# Pairing a minibinder with the strand of a plasmid stabilization protein

One isoleucine stands out on this plasmid stabilization protein from unclassified Euryarchaeota. It sits on a β-strand, where its backbone hydrogen-bonds to a 73-residue minibinder while its side chain meets the binder's leucine and tryptophan. Every structure and binding outcome here is predicted by computer, and none is measured.

The target, possibly one domain of the protein: MGPRAVAAEKALQPKQRKKLEWWIARLKQDAFAGDQIPKALIPPQLATRSGLPAPIANAWRFELPLAHRGVYTVQSTPGIGAVVLILEILSHKDYDRLFGYG

The starting binder: MDFIILIWLRYFVEAARESGAEIFLENGRVTIEFKSEEARRRFLEFLVNEVGFSREEAEEIVRELGRFKEEEQ

Structure prediction before any mutation:
């Protein structure tokens, strides 16, 4: 089996996947192109449900068709670069459940 | 020019589990701690062979996020 670069999007429809590819390309140019989630609104379980041992300090989001949202965090190191760590792609129901009702 | 490396968290976590590395959060920053050179190599190989990064990208991820445990000796 070959490696899977973006396995999390296998459940996405073609237009969502195409927009996700657009966002990936955009984030590789500007890690902060998404919308920043206020720190007070970041659910503690956002990172831990994905396997991190503690809550993250920053989170960002971007929108996809059919009310899906991508959520990511950014780590930058002066003089080296940045890592965009994509946490999840969430349906509108999963997003509301995780972030509380909207 | 690869100033920004993008990776999915699930792959990052899976790579750590398969290599025996530990994931830490220090001041909100994600760090991979390797117990040995063997663990680091296995983590890097997982990123290349299973996830599909180029070796250059995988090395950058390990350099940016990784460190060795001080009590290895």
């Amino acid at each position: 089996m070959g490696p899977r670069a973006v396995a999390a999007e296998k459940a996405l429809q073609p237009k969502q996947r195409k927009k996700l590819e657009w966002w990936i390309a955009r984030l590789k140019q500007d890690a902060f192109a998404g919308d920043q989630i206020p720190k007070a609104l970041i659910p503690p379980q956002l990172a831990t449900r994905s396997g991190l041992p503690a809550p993250i300090a920053n989170a960002w989001r971007f929108e996809l068709p059919l009310a899906h949202r991508g959520v990511y965090t950014v780590q930058s190191t002066p003089g080296i670069g940045a890592v965009v760590l994509i946490l999840e792609i969430l349906s509108h129901k999963d997003y509301d459940r995780l972030f509380g009702y909207g | 020019m690869d100033f920004i490396i993008l990776i999915w968290l699930r792959y990052f976590v899976e790579a750590a589990r398969e290599s025996g590395a530990e994931i830490f959060l220090e001041n909100g920053r994600v760090t991979i701690e390797f117990k040995s050179e063997e663990a680091r190599r296995r983590f890097l190989e997982f990123l290349v062979n299973e996830v599909g990064f180029s070796r250059e990208e995988a090395e950058e991820i390990v350099r940016e996020l990784g460190r060795f445990k001080e009590e290895e000796q």

That isoleucine is the target's I86. The binder's first strand pairs with it and with target A82 and V84. Each mutant is compared with the parent sequence, meaning the best design so far.

## The paired strand and the loop at position 28

The first mutant changes L to F at position 6, and it ranks lower. The binder's L6 projects from the paired strand into a hydrophobic patch of target I24, L27, V84 and I86. Phenylalanine keeps most of these partners but trades L27 for K28, and binder R10 ends up near the like-charged target R49. A flat ring may fit this patch less well than a branched aliphatic side chain.

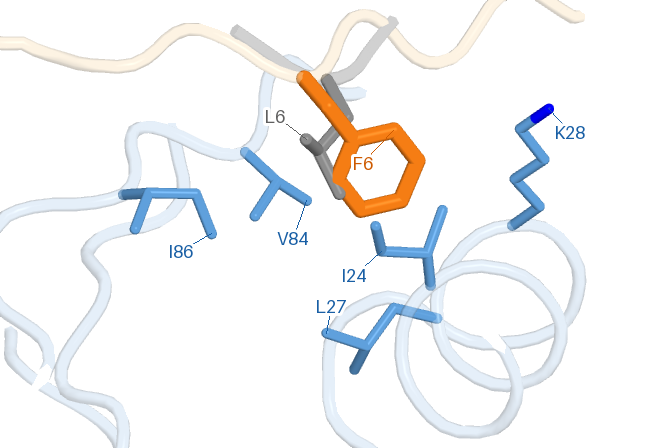
L to F at position 6 beside target I24, L27, K28, V84 and I86, with the old side chain gray, the new one orange and the target's residues blue. Dashes in these pictures mark polar contacts in a single prediction; the discussion ignores those that don't recur across predictions.

With W to E at position 8 and G to N at position 28, the modelled interface deteriorates. The binder's W8, on the same strand, rests against target V6, L20, I86 and I89, while its loop residue G28 only grazes target A57 and Q75. The mutant cannot be placed reliably. A charge on that greasy surface is a plausible cost, but either replacement could be responsible.

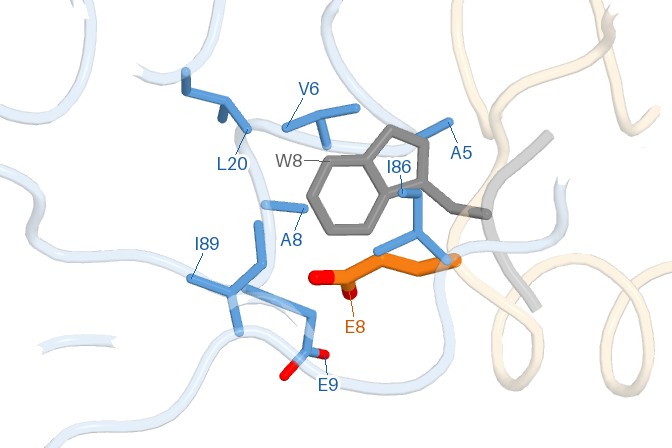
W to E at position 8, with target residues including V6, L20, I86 and I89.

On its own, G to A at position 28 comes out far behind in the prediction. The glycine's faint contacts do not explain this, and no dependable complex emerges. The loop may need a backbone shape that glycine adopts easily, or may lack room for even a methyl group.

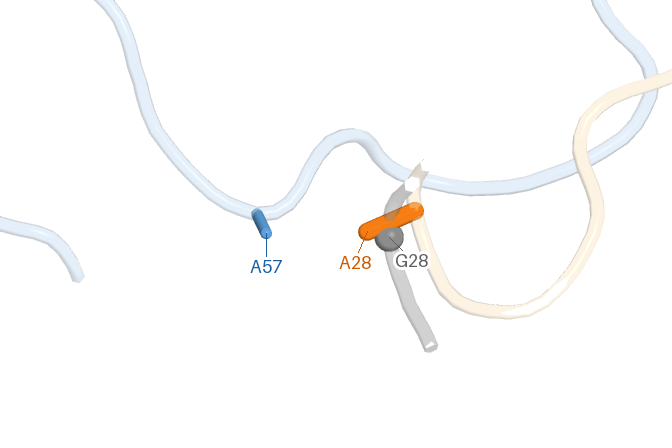
G to A at position 28, next to target A57.

W to Q at position 8 is predicted to impair binding severely. Glutamine is uncharged, yet the binder's placement again becomes uncertain. Both polar replacements remove the broad indole ring, which suggests that the surface around target L20, I86 and I89 needs hydrophobic cover.

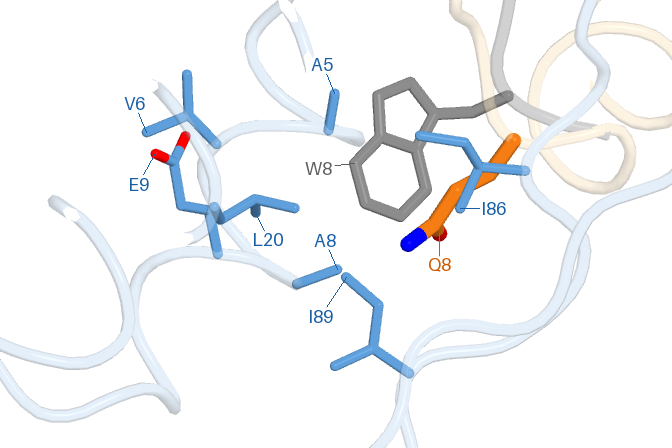
W to Q at position 8, with target residues including V6, L20, I86 and I89.

Combining I to G at position 5 with G to F at position 28 ranks far lower. The binder's I5 hydrogen-bonds through its backbone to target A82 and V84, whereas the mutant has no trustworthy binding mode. Glycine could loosen the strand and phenylalanine could crowd the loop, but their effects cannot be separated.

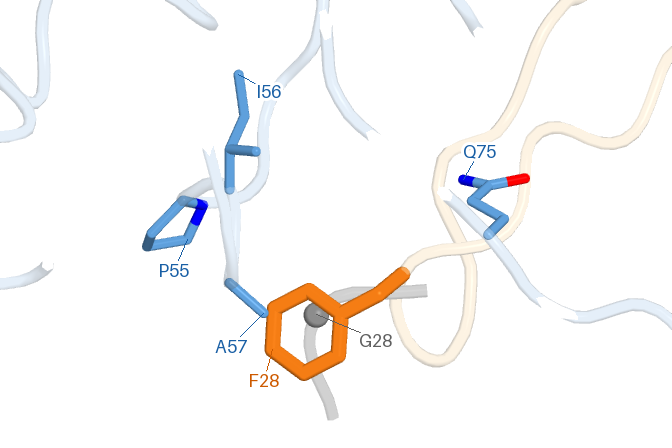
G to F at position 28, near target P55, I56, A57 and Q75.

A mutant carrying L to W at position 6 and R to K at position 29 underperforms badly in silico. The binder's R29, on its third strand, lies against target Q75 and hydrogen-bonds to T77 and the backbone of S76. No reliable arrangement is found for the mutant. Tryptophan may overfill the leucine's patch, and lysine may not reproduce arginine's hydrogen bonds.

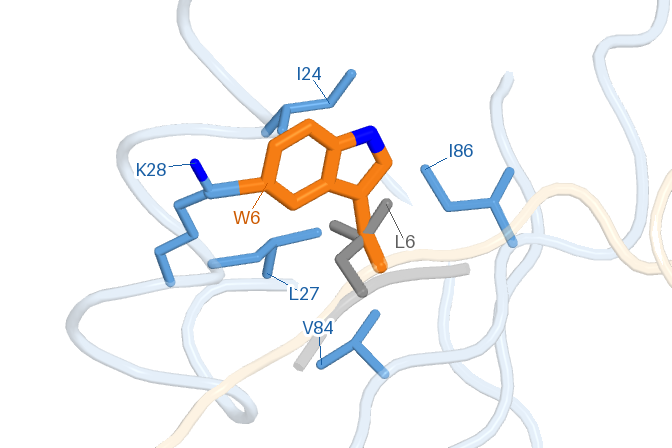
L to W at position 6, among target I24, L27, K28, V84 and I86.

## The binder's first and third helices

With E to F at position 60 and E to A at position 64, the modelled interface improves greatly. Both sit on the binder's third helix. E60 has no consistent partner, whereas F60 lies across target I80, G81, A82 and V83. E64 hydrogen-bonds to target T77 and touches V83, while A64 has just a backbone-mediated bond to T77. Covering a nonpolar patch is a likely source of the gain, though this pair alone cannot show it. The mutant becomes the parent sequence.

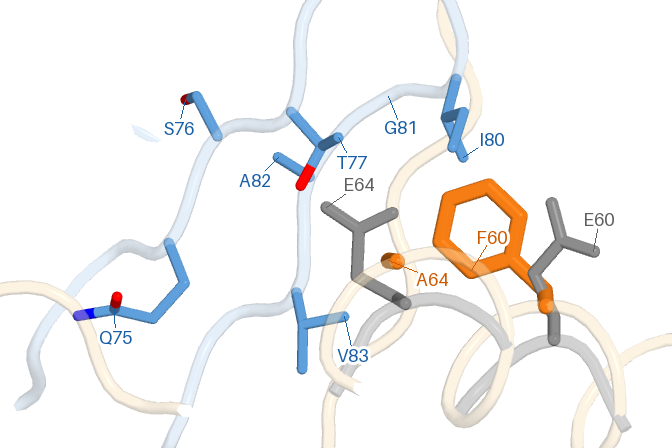
E to F at position 60 and E to A at position 64, with target T77, I80, G81, A82 and V83 among the residues drawn.

L to Y at position 9, on the first helix, comes out far behind in the prediction. Like the leucine, tyrosine touches target S50, L52 and L87 and keeps a backbone bond to I86. Its neighbours shift, however: binder F12 loses target L85 and binder V13 loses target G51, although binder E14 gains a salt bridge to target R4. The ring may be nudging the helix out of place.

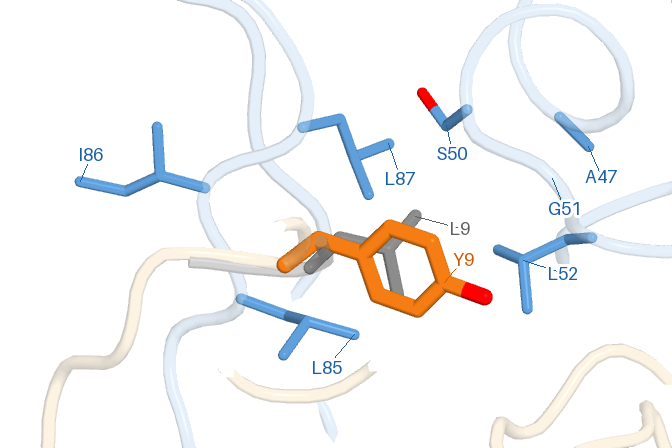
L to Y at position 9, with target residues including S50, L52, I86 and L87.

Changing L to Y at position 65 is predicted to impair binding sharply. The binder's L65 reaches from the third helix to target Q75 and V83, and with tyrosine the model finds no convincing placement. The larger ring and its hydroxyl probably do not fit the space.

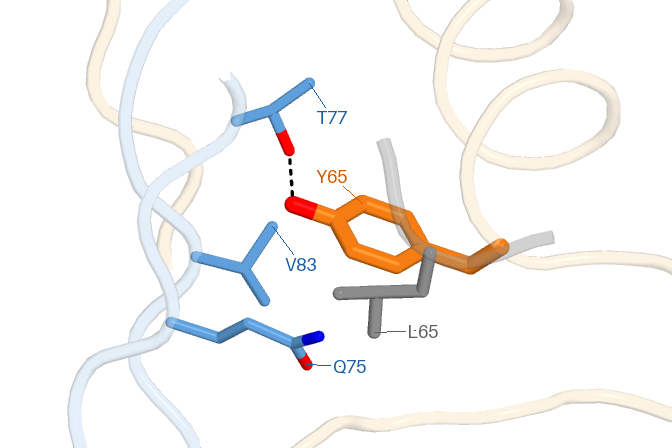
L to Y at position 65, beside target Q75, T77 and V83.

L to A at position 9 outperforms the parent sequence in silico. Alanine gives up target S50 but retains L52, L87 and the backbone bond to I86. Binder V13 and I23 now reach target L52, while binder L25 moves off target L52 and I56 and gains P55. A smaller side chain may let the surrounding residues settle more comfortably. This mutant is the new parent sequence.

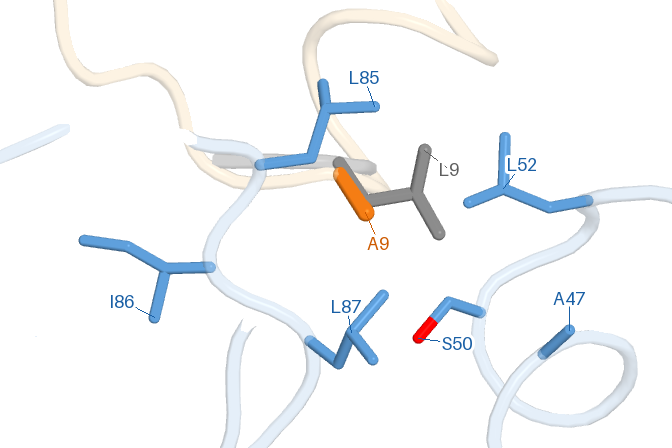
L to A at position 9, with target residues including S50, L52, I86 and L87.

## The rim of the site and the patch around target L52

F to W at position 3, together with V to M at position 51, ranks about level with the parent sequence. On the paired strand, W3 keeps the backbone bond to target A82 and adds one to I80. On the second helix, M51 leans on target R4, which valine only brushes. These extra contacts bring no net gain, and neither replacement is kept.

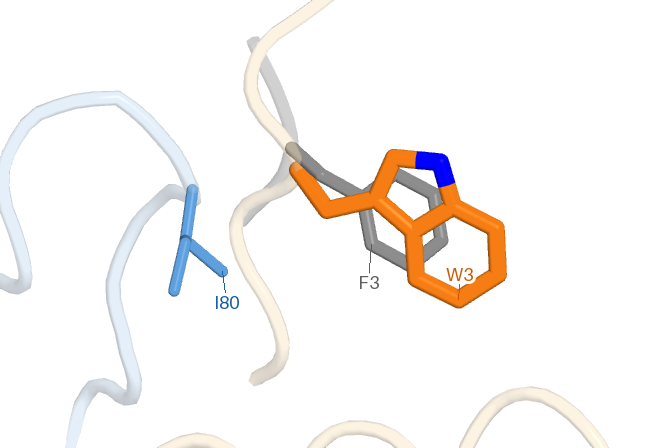
F to W at position 3, next to target I80.

Reverting A to E at position 64 leaves the modelled interface about as good as before. Glutamate recovers its hydrogen bond to target T77 and its contact with V83. Since either residue serves here, F60 probably accounts for the earlier gain on this helix. The parent sequence keeps A64.

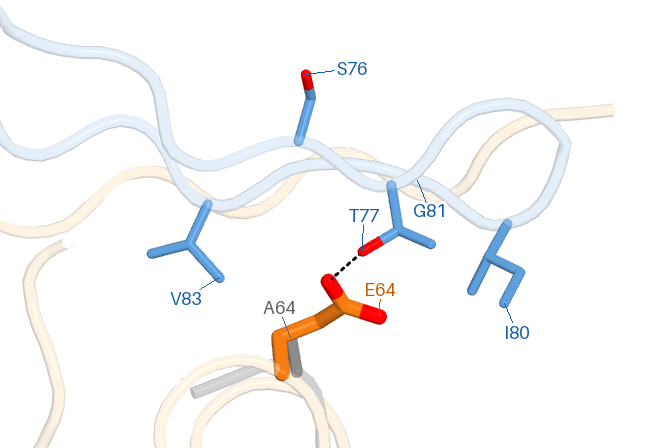
A to E at position 64, with target residues including T77 and V83.

A to H at position 9 ranks much lower. Histidine makes new hydrogen bonds to target S50 and the backbone of L87, but it loses alanine's contact with L52. Binder I23 also leaves target L52, and binder F60 leaves target V83. As with tyrosine, a rigid ring seems to disturb nearby packing, and the added polar bonds do not appear to compensate.

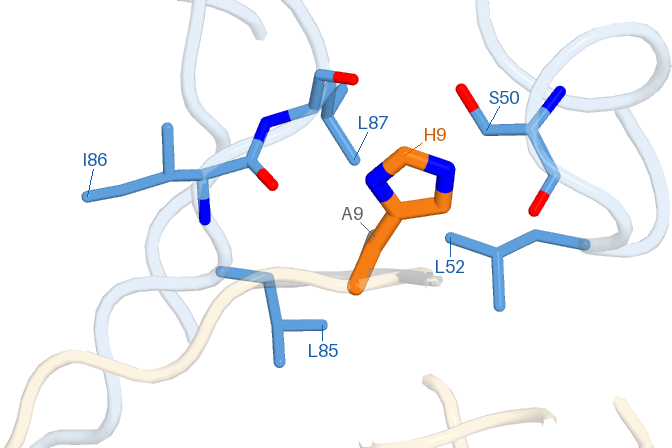
A to H at position 9, among target S50, L52, L85, I86 and L87.

With V to R at position 30, the mutant underperforms in silico. The binder's V30, on the third strand, nestles against target L52, Q75 and L85. Arginine keeps L52 and the backbone bond to Q75, and it hydrogen-bonds to the backbone of target P53 and P55. It no longer packs against Q75 or L85, however, and binder G28 loses a backbone bond to target A57. A compact nonpolar side chain seems to suit this spot better than a long, charged one.

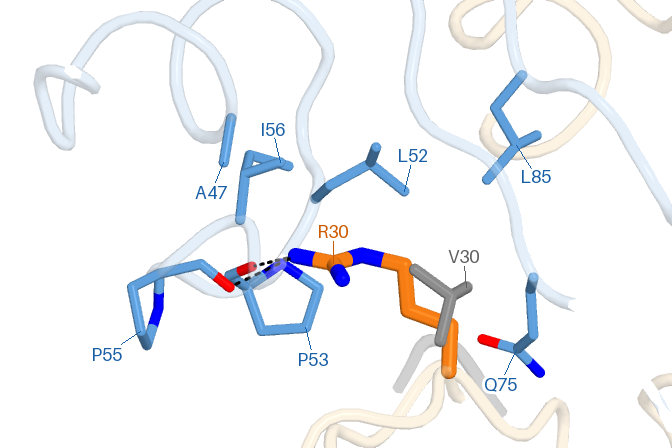
V to R at position 30, with target residues including L52, P53, P55, Q75 and L85.

A to L at position 9 with Y to D at position 11 comes out roughly even in the prediction. Leucine regains target S50, while binder V13 and I23 lose target L52. On the same helix, Y11 lies against target A5 and A8 and bonds to the backbone of R4, whereas D11 touches G2 and R4 and bonds to the backbone of R4 and A5. Aspartate suits the start of a helix and may offset the leucine's cost, but it is not tested alone. The parent sequence stays.

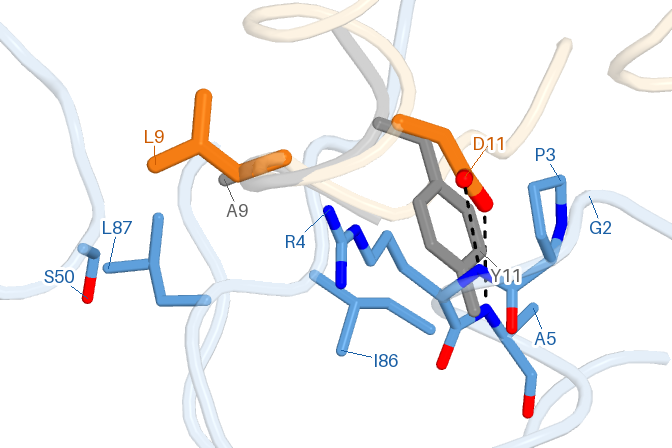
A to L at position 9 and Y to D at position 11, with target residues including G2, R4, A5, S50 and L87.

L to I at position 6 is predicted to leave binding essentially unchanged. Isoleucine meets the same target residues as leucine: I24, L27, K28, V84 and I86. Unlike the aromatic replacements, it preserves the size and aliphatic character that this patch appears to prefer. L6 is retained.

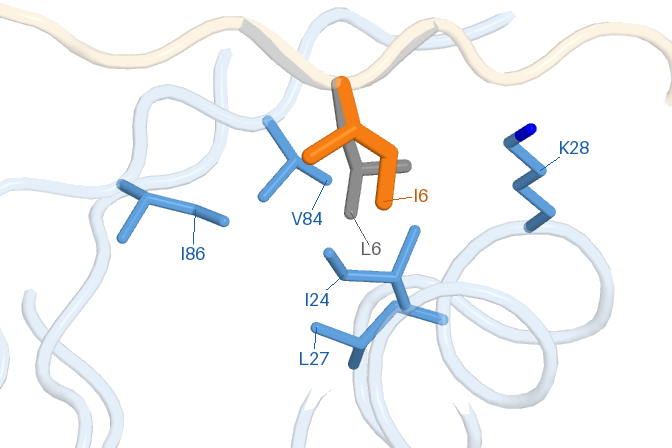
L to I at position 6, among target I24, L27, K28, V84 and I86.

## What the target asks of a binder

The best design carries L to A at position 9, E to F at position 60 and E to A at position 64. It ranks far above the starting binder, and its interface is predicted with confidence.

Its sequence: MDFIILIWARYFVEAARESGAEIFLENGRVTIEFKSEEARRRFLEFLVNEVGFSREEAEFIVRALGRFKEEEQ

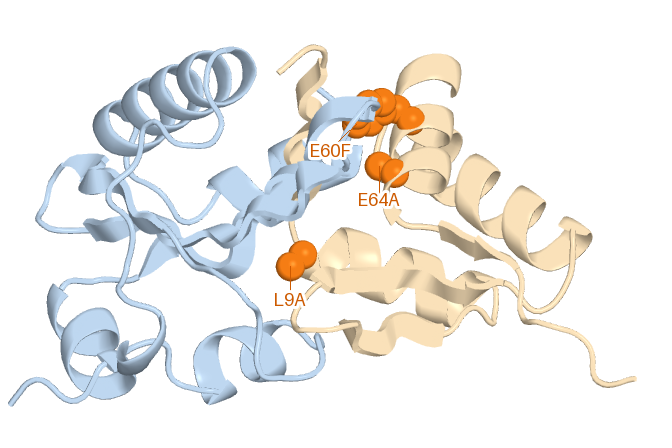
The whole final complex, with the target pale blue, the binder pale orange and the side chains that differ from the start as orange spheres.

The predictions favor a binder whose residues 3, 5, 7 and 9 pair through their backbone with target A82, V84 and I86, with hydrophobic side chains covering the surfaces alongside. On the binder, that means leucine or isoleucine at position 6, tryptophan at 8, valine at 30 and leucine at 65. Phenylalanine at 60, spread over target I80 to V83, is the likeliest source of the largest gain. Alanine is preferred at 9, though leucine matches it when paired with aspartate at 11, and the loop wants glycine at 28. Position 64 accepts alanine or glutamate.

The predictions weigh against rings at binder positions 6, 9 and 65, polar side chains at 8, arginine at 30 and even alanine at 28. At positions 9 and 30, they favor snug nonpolar packing over extra hydrogen bonds.